# Minibinder swaps against a TNT domain-containing protein

The target is a TNT domain-containing protein from Sordariomycetidae.

Target sequence: MKLPAAFTILTHLLASRDVATHDSDPLDTTPTHPKPPASRFQQFKPNEEKCGIYPTEYCAGTEQNASLYHQYVCGDKRLGPTRLPQTLPLDSVFDIYDRFGGLCPGPFLTTFWNTTEKWWIYPSDLGYTLNDEGVPIKGNITLRAGTLIDRFGGEGGNFSAPAGAPYMQRSLPPSNLDFPEGEYPYFPYNYHLYRVMKPFVVIAGPIAPWFGQPGQGVQYELYQNLSLLVALSYLKRVNPTVLIPV

Starting binder: SEREIELTFKFPDESSNRLKMTVSAGDENAELLEFMMRMVFDLLEKMGAKAKFSMHKKDDSITYEIDIEGNPDDLEKFVELLVDSMKKKRR

The predicted pose of the binder on its target:
Amino acid sequence: MKLPAAFTILTHLLASRDVATHDSDPLDTTPTHPKPPASRFQQFKPNEEKCGIYPTEYCAGTEQNASLYHQYVCGDKRLGPTRLPQTLPLDSVFDIYDRFGGLCPGPFLTTFWNTTEKWWIYPSDLGYTLNDEGVPIKGNITLRAGTLIDRFGGEGGNFSAPAGAPYMQRSLPPSNLDFPEGEYPYFPYNYHLYRVMKPFVVIAGPIAPWFGQPGQGVQYELYQNLSLLVALSYLKRVNPTVLIPV
Amino acid sequence: SEREIELTFKFPDESSNRLKMTVSAGDENAELLEFMMRMVFDLLEKMGAKAKFSMHKKDDSITYEIDIEGNPDDLEKFVELLVDSMKKKRR
Repeated sequence: MKLPAAFTILTHLLASRDVATHDSDPLDTTPTHPKPPASRFQQFKPNEEKCGIYPTEYCAGTEQNASLYHQYVCGDKRLGPTRLPQTLPLDSVFDIYDRFGGLCPGPFLTTFWNTTEKWWIYPSDLGYTLNDEGVPIKGNITLRAGTLIDRFGGEGGNFSAPAGAPYMQRSLPPSNLDFPEGEYPYFPYNYHLYRVMKPFVVIAGPIAPWFGQPGQGVQYELYQNLSLLVALSYLKRVNPTVLIPV
Repeated sequence: SEREIELTFKFPDESSNRLKMTVSAGDENAELLEFMMRMVFDLLEKMGAKAKFSMHKKDDSITYEIDIEGNPDDLEKFVELLVDSMKKKRR
């Protein structure tokens, strides 16, 4: 590939902001609703009765690709693998994970998938939690040598987390749990674990709720992608089995 | 305080065996720039390229200038790797 004779790249950097939490203003503690009708809620099994148990009912509004049916929920890569990890170390990451946040698969896609862009609808401000003034809570930190970080997603990405954080705390779509061509089986669920070998600067901050997930984990926004940091020995790929307690 | 990091790449000759790189930002980002220059040095050293670094401060900004000599294919790959690493992908 031939590069232009000259070009300029602008990379946006914001000055670090104070990472602050504060209590909400006092709210009226008097309940306004004593309780909903108990018989109505007690009679529902929400996912089965609302989504149906037959494939055509459950998968309404999804791609339903027959060639992918055994690999992805409803044959739809956006919905993630039919099976989540069931052995250490990753099974604990998904312990109480609700893939669609209580939605049926079709409504989940209607809520979070942009059909025009063929891409997920992500929260504003790169998914950082906002303070009361609408400003992202984040700041620069230095990751020390020996720190473990991980990612569900390709190594061309710029986001990671403290190793082993529950998936629900990452506010990621289920499509990040993929099997990359050419790298499977070495990176099942597109999971990558790294050890920091030389200190480097990242942006860190709390993750907002999204994709029906509570968030509240920490994300690291890397100034360079994971592939480059590995190539320069700032990160070393590590076998996930090191996360298993002895 | 919301200054961007600006990176400029120039190939002064058609031979493409020289590359001039400029990186500038506000001085509040001095420590981040030092890390980035260390990373650039490590990448160029790994690729076997020769580089001369210079830095100057003017007002409240810092500019690094890097004059790089090397194999044209390696310099092209250096630019592609660095630029691609800084593109934001989906989360």

Nothing here is measured in a lab: the structures and the effect of every swap are computed predictions.

## E4P and V83I

With E4P and V83I, predicted binding weakens. In the binder's opening loop, E4 rests against target T11 and H12, while proline keeps only H12. In helix 2, I83 adds target F7 to valine's contact with I9. Either swap could be responsible, and the starting design remains the parent.

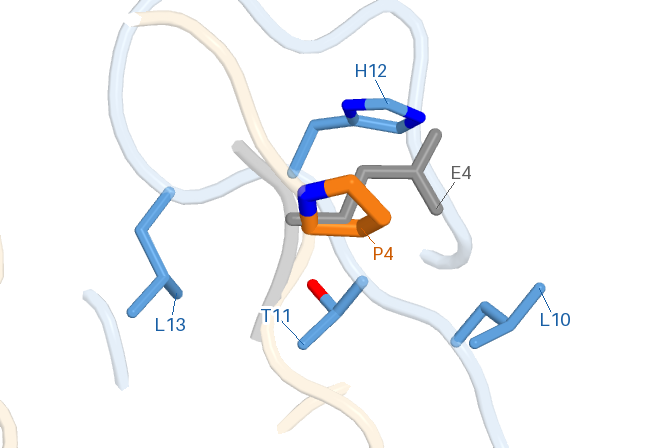
E4P near target L10, T11, H12 and L13, with the old side chain gray, the new one orange and target residues blue. Each close-up shows one of several predicted models, with close polar atoms joined by dashes; the text counts only contacts that most of the models share.

## R91H

Swapping in R91H is expected to leave a weaker binder. The binder's terminal R91 lies against target F159, hydrogen-bonds to Q219 and bonds through its backbone to N176. Histidine cannot be placed reliably, which suggests that this site needs arginine's reach and hydrogen-bond donors. The parent stays.

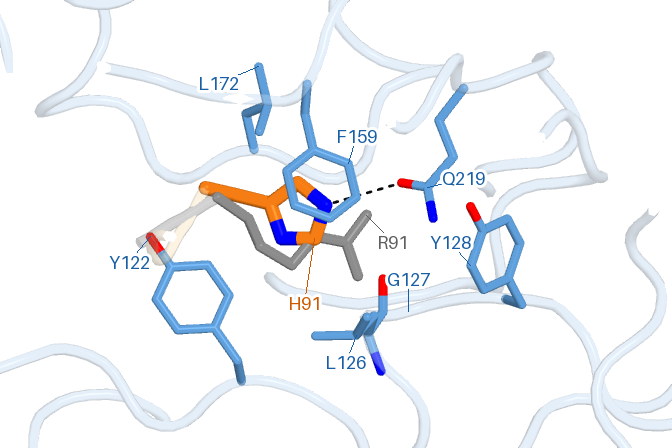
R91H among target Y122, F159, L172 and Q219.

## M39I

M39I vs. the parent: predicted to be far stronger. In binder helix 1, methionine touches target Q224, L228 and L232. Isoleucine trades L228 for Y234, and binder D42 gains contact with target L232, although a few contacts elsewhere lapse. A shorter, less flexible hydrophobic side chain may seat the helix better on this patch. This candidate becomes the parent.

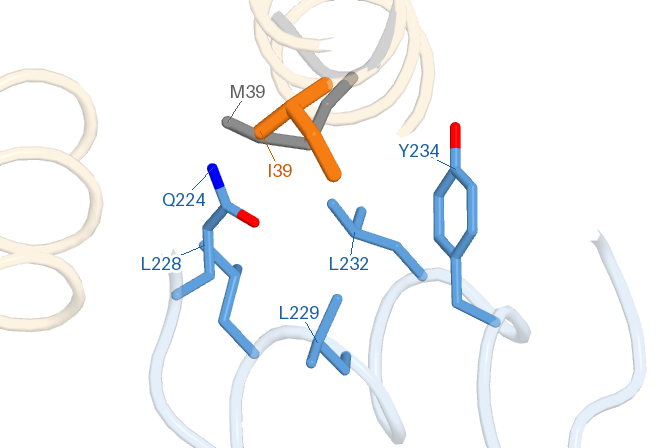
M39I beside target Q224, L228, L232 and Y234.

## K10T

With K10T, predicted binding holds steady. Both lysine and threonine, in binder strand 1, touch target A6, so lysine's length and charge appear unnecessary. The swap is not kept.

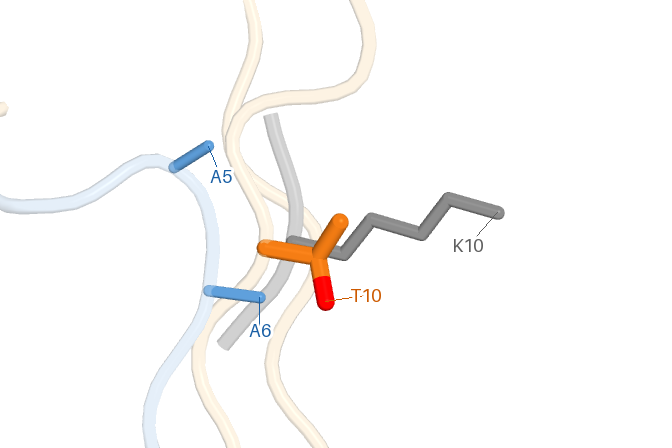
K10T beside target A5 and A6.

## S24E

Swapping in S24E should leave an about equally good binder, by prediction. Neither residue at this strand 2 position stays in contact with the target. Elsewhere, binder T8 hydrogen-bonds to target T8 and binder M86 reaches target T11, with no clear benefit. The parent is unchanged.

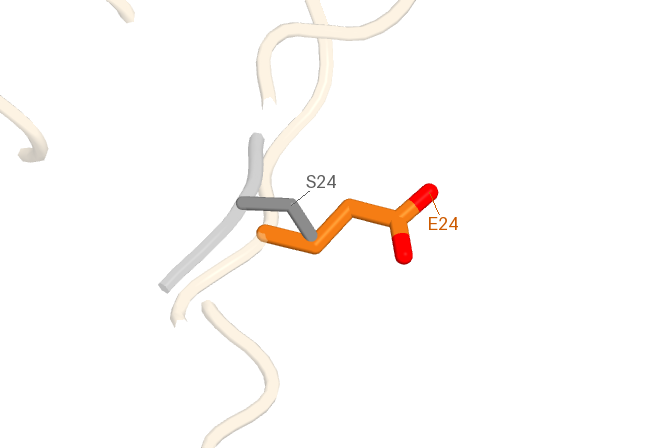
S24E, with no target residue close enough to draw.

## F35S

F35S vs. the parent: stronger in the prediction. The phenylalanine in binder helix 1 lies against target F200, V201 and Q224. Serine keeps only V201 but hydrogen-bonds to its backbone. Binder D42 now leans on target Y234, while D42 and I39 both leave target L232. The exposed backbone seems to suit a small polar partner better than a bulky ring. F35S joins M39I in the parent.

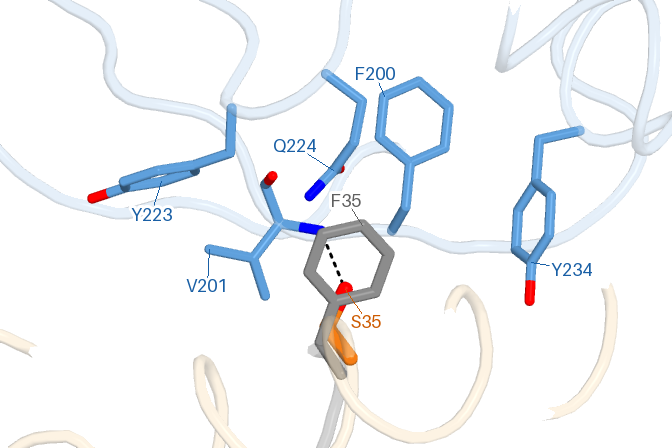
F35S near target F200, V201, Y223, Q224 and Y234.

## K10T

With K10T on the updated parent, computed binding is again about level. Binder K10 rests on target A6, whereas threonine only grazes A5 and A6. That side-chain contact apparently contributes little, and lysine stays.

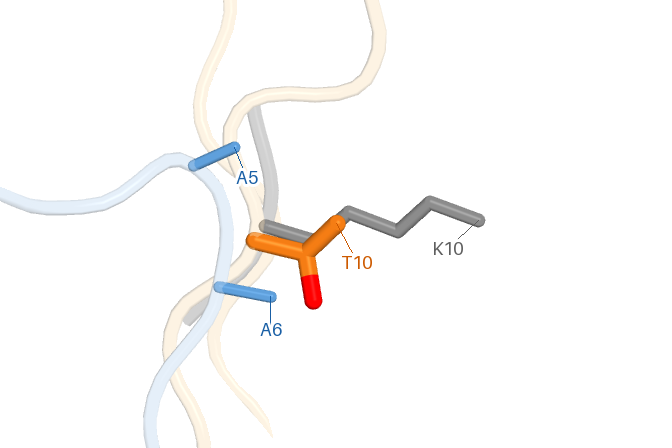
K10T next to target A5 and A6.

## R3H

Swapping in R3H is predicted to leave binding much the same. In the binder's opening loop, R3 makes a backbone hydrogen bond with target L13; histidine touches L10 instead. Binder E4 loses target L10 and H12, binder E31 loses its bond to target T142, and binder M36 gains target Y223. These rearrangements have little net effect, and the swap is dropped.

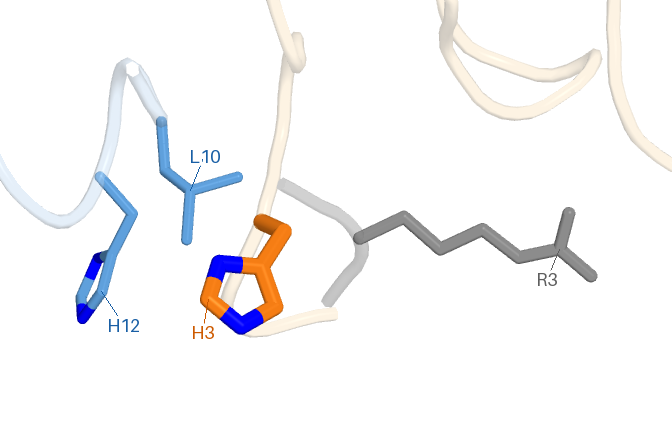
R3H near target L10 and H12, with the old binder laid onto the new pose.

## K46R and V79F

K46R and V79F vs. the parent: equivalent in the prediction. In binder helix 1, K46 touches target L232, while arginine moves to A231 and hydrogen-bonds to its backbone. In helix 2, F79 adds target I9 to valine's contacts with L3 and F7. Binder E4, E6 and T8 each lose a contact, possibly offsetting those gains. Neither swap is kept.

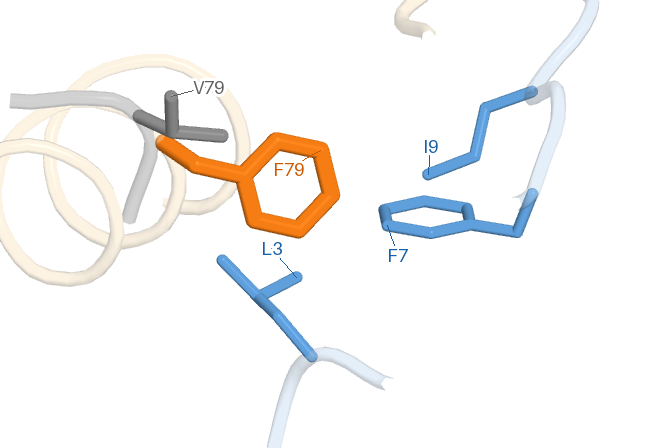
V79F against target L3, F7 and I9.

## R3K

With R3K, expected binding barely changes. Lysine keeps the loop's positive charge but has no lasting target contact, giving up the backbone bond to target L13. Binder R90 also loses its backbone bond to target R151. As with histidine, position 3 looks tolerant. The parent stays.

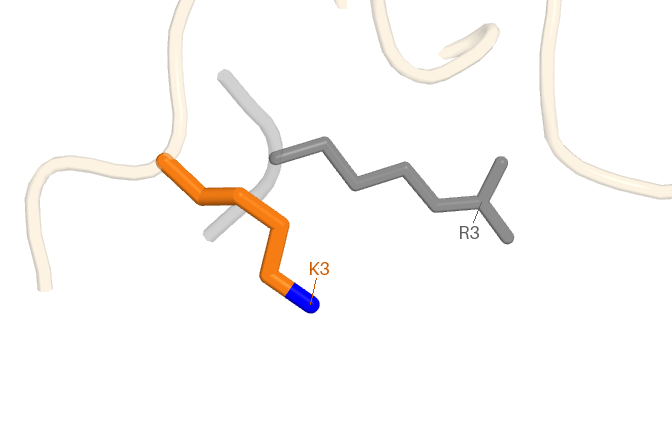
R3K, with no target residue near enough to show.

## E76M

Swapping in E76M gives a binder predicted to match the parent. In binder helix 2, glutamate hydrogen-bonds to the backbone of target K2 and touches L3. Methionine holds neither contact, and binder V79 also leaves target L3, while binder K87 reaches target L14. The glutamate's grip on the target's N-terminus seems dispensable, but the swap offers no gain and is dropped.

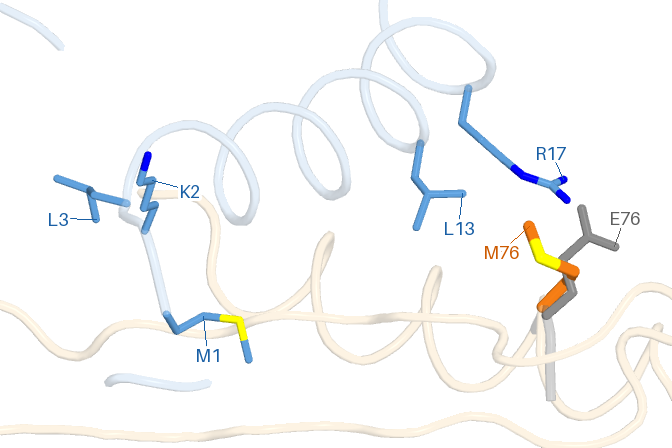
E76M near target M1, K2, L3, L13 and R17.

## I5M and L32H

I5M and L32H vs. the parent: predicted to be weaker. In the binder's opening loop, methionine preserves isoleucine's contacts with target T11 and L13. In helix 1, histidine retains leucine's contacts with target L13, V201 and Y223 and adds hydrogen bonds to N140 and the L14 backbone. Binder E28 also engages target A15 and S16. Burying a polar ring among hydrophobic neighbors may cost more than those bonds return, though I5M could also be responsible. Both swaps are discarded.

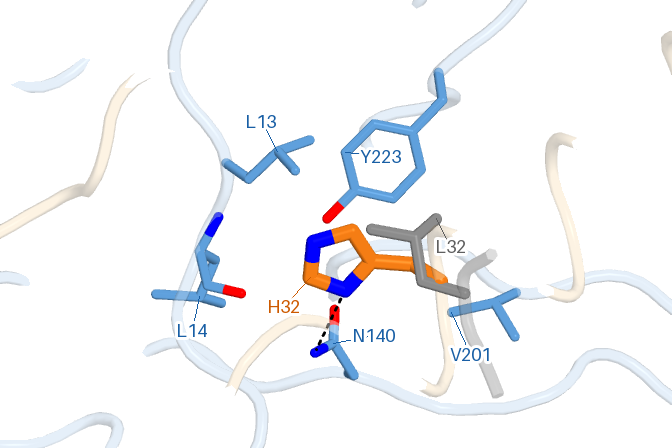
L32H among target L13, L14, N140, V201 and Y223.

## R38F

With R38F, modelled binding weakens. Either residue at this binder helix 1 position makes the same backbone hydrogen bond to target Y234, so the contacts do not explain the loss. The parent keeps arginine.

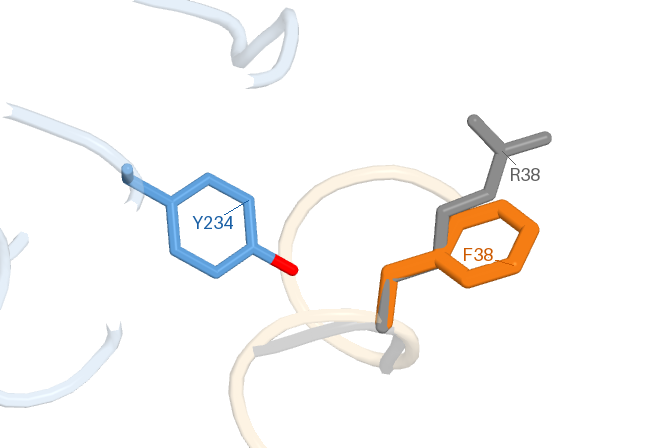
R38F beside target Y234.

## M36L and R90K

Swapping in M36L and R90K is expected to weaken the binder. In helix 1, methionine and leucine both just brush target Q224. In the binder's tail, lysine still lies against target W119 but lacks R90's backbone bond to target R151. That bond also disappears with R3K at no clear cost, so it is an incomplete explanation. Neither swap can be singled out, and neither is kept.

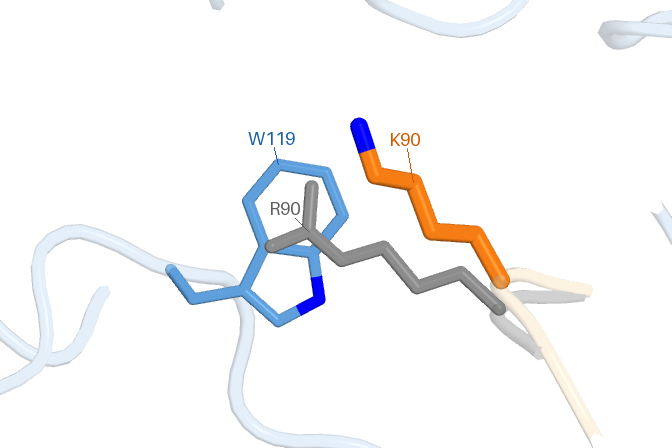
R90K against target W119.

## E6D and L7V

E6D and L7V vs. the parent: predicted to be stronger. Both shorten side chains in binder strand 1. Aspartate gives up glutamate's contacts with target T8 and L10, and valine only skims target I9, where leucine makes a backbone hydrogen bond.

The pose shifts. Binder I5 loses its backbone bond to target T11, and binder E4 leaves target L10 and H12 to form a salt bridge with K138 and lie against I203. Binder R3 reaches target L14. Loosening the strand may free the opening loop to find a better site, though the credit belongs to the pair. Both swaps enter the parent.

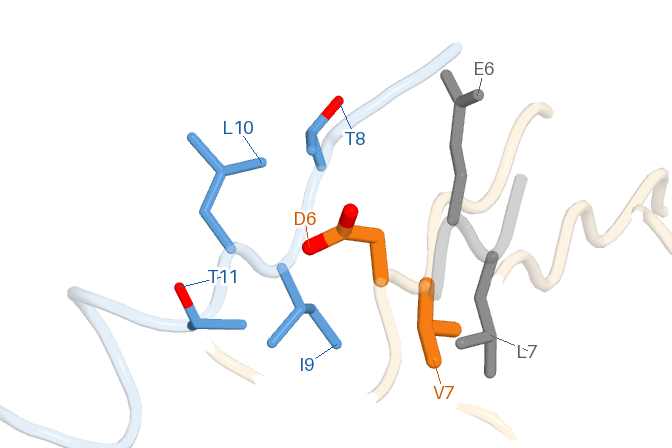
L7V and E6D alongside target T8, I9, L10 and T11.

## E4Q and E31I

With E4Q and E31I, predicted binding drops. Binder E4 pairs with target K138, touches I203 and hydrogen-bonds to Y223, despite the nearby negative charge of target E221. Neutral glutamine retains only a glancing contact with Y223. In helix 1, both E31 and I31 merely graze target V201. The pose moves, and binder I5 and L32 lose contacts too. The missing salt bridge is a plausible cause, but E4Q is not tested alone. The parent stays.

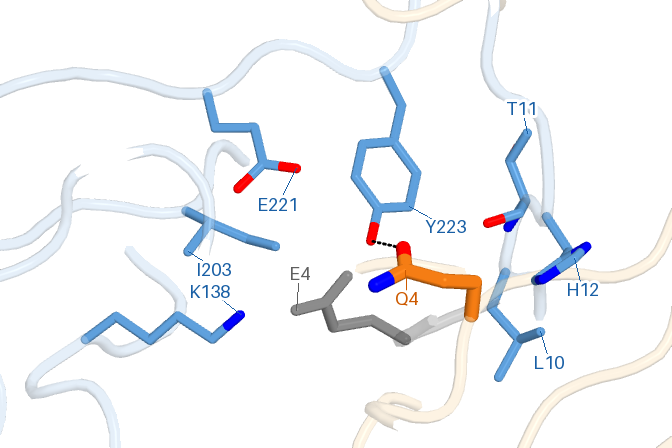
E4Q with target K138, I203, E221 and Y223.

## D6L and F11L

Swapping in D6L and F11L leaves a binder predicted to be weaker. In strand 1, leucine touches target T8, where aspartate has no steady partner. In the following loop, L11 keeps the backbone bond to target A5 but contacts M1 in place of L3. The pose shifts, and binder E4 loses target K138 and I203. Renewed strand contact may pull the opening loop from its site, or the F11 ring may be missed. Both swaps are dropped.

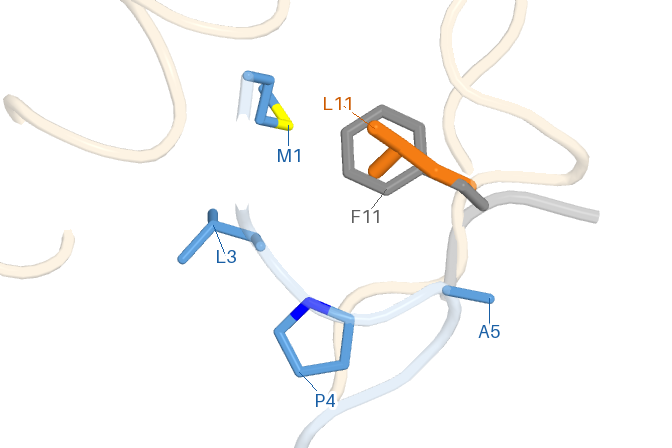
F11L beside target M1, L3, P4 and A5.

## M36Q

M36Q vs. the parent: weaker by prediction. Methionine in binder helix 1 lightly touches target Y223 and Q224. Glutamine settles against Y223 and hydrogen-bonds to Q224, but binder L43 loses target L228. The new bond may come at the expense of hydrophobic packing farther along the helix. Methionine stays.

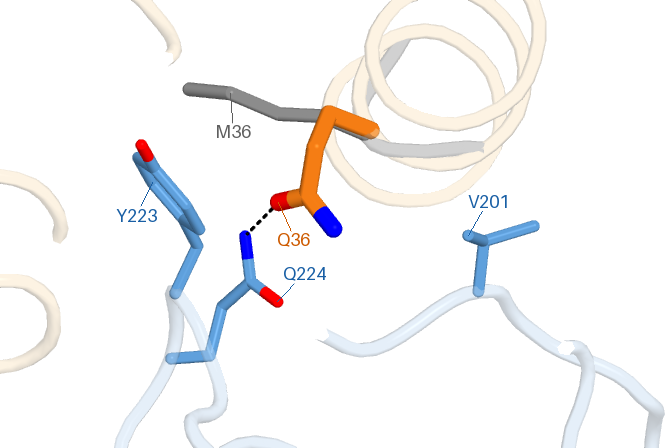
M36Q near target V201, Y223 and Q224.

## The best design

The best design carries E6D, L7V, F35S and M39I. It is predicted to bind far better than the start, with a confidently modelled interface.

Final binder: SEREIDVTFKFPDESSNRLKMTVSAGDENAELLESMMRIVFDLLEKMGAKAKFSMHKKDDSITYEIDIEGNPDDLEKFVELLVDSMKKKRR

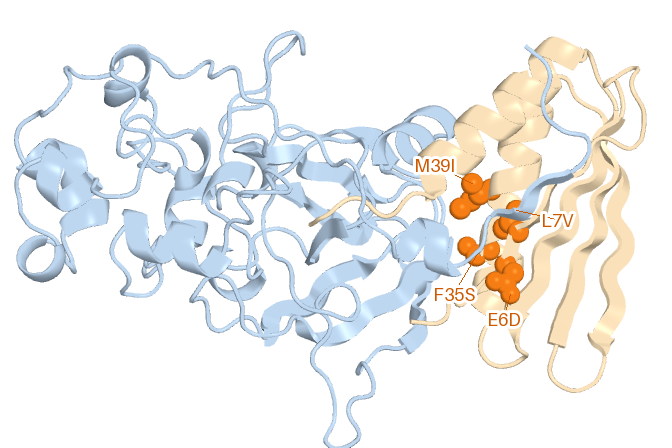
The final complex, with the target pale blue, the binder pale orange and side chains that differ from the start as orange spheres.

## What this target wants

On binder helix 1, the predictions favor isoleucine at 39 against target Q224 and Y234, and a small hydrogen-bonding residue at 35 facing the V201 backbone. They support keeping M36, R38 and, less certainly, hydrophobic L32. Binder D42 pairs with target K198, and binder L43 covers target L228 and L232, though neither position is varied.

At the binder's N-terminus, the predictions favor the shorter D6 and V7 together, with an acidic residue at 4 reaching target K138. Binder F9 and F11 lie on the target's hydrophobic N-terminal stretch. In the tail, they favor arginine at 91, reaching target F159 and Q219, and tentatively at 90, against W119. Binder S85 and K88, also unvaried, engage target N225 and E221.

Binder positions 3, 10, 24 and 76 tolerate the swaps tried. The predictions argue against histidine at 91, glutamine at 36 and phenylalanine at 35 or 38, and suggest caution about removing the charge at 4. Extra contacts alone are a poor guide: new hydrogen bonds at 32 and 36 accompany weaker predicted binding, while smaller side chains at 6, 7 and 35 accompany gains.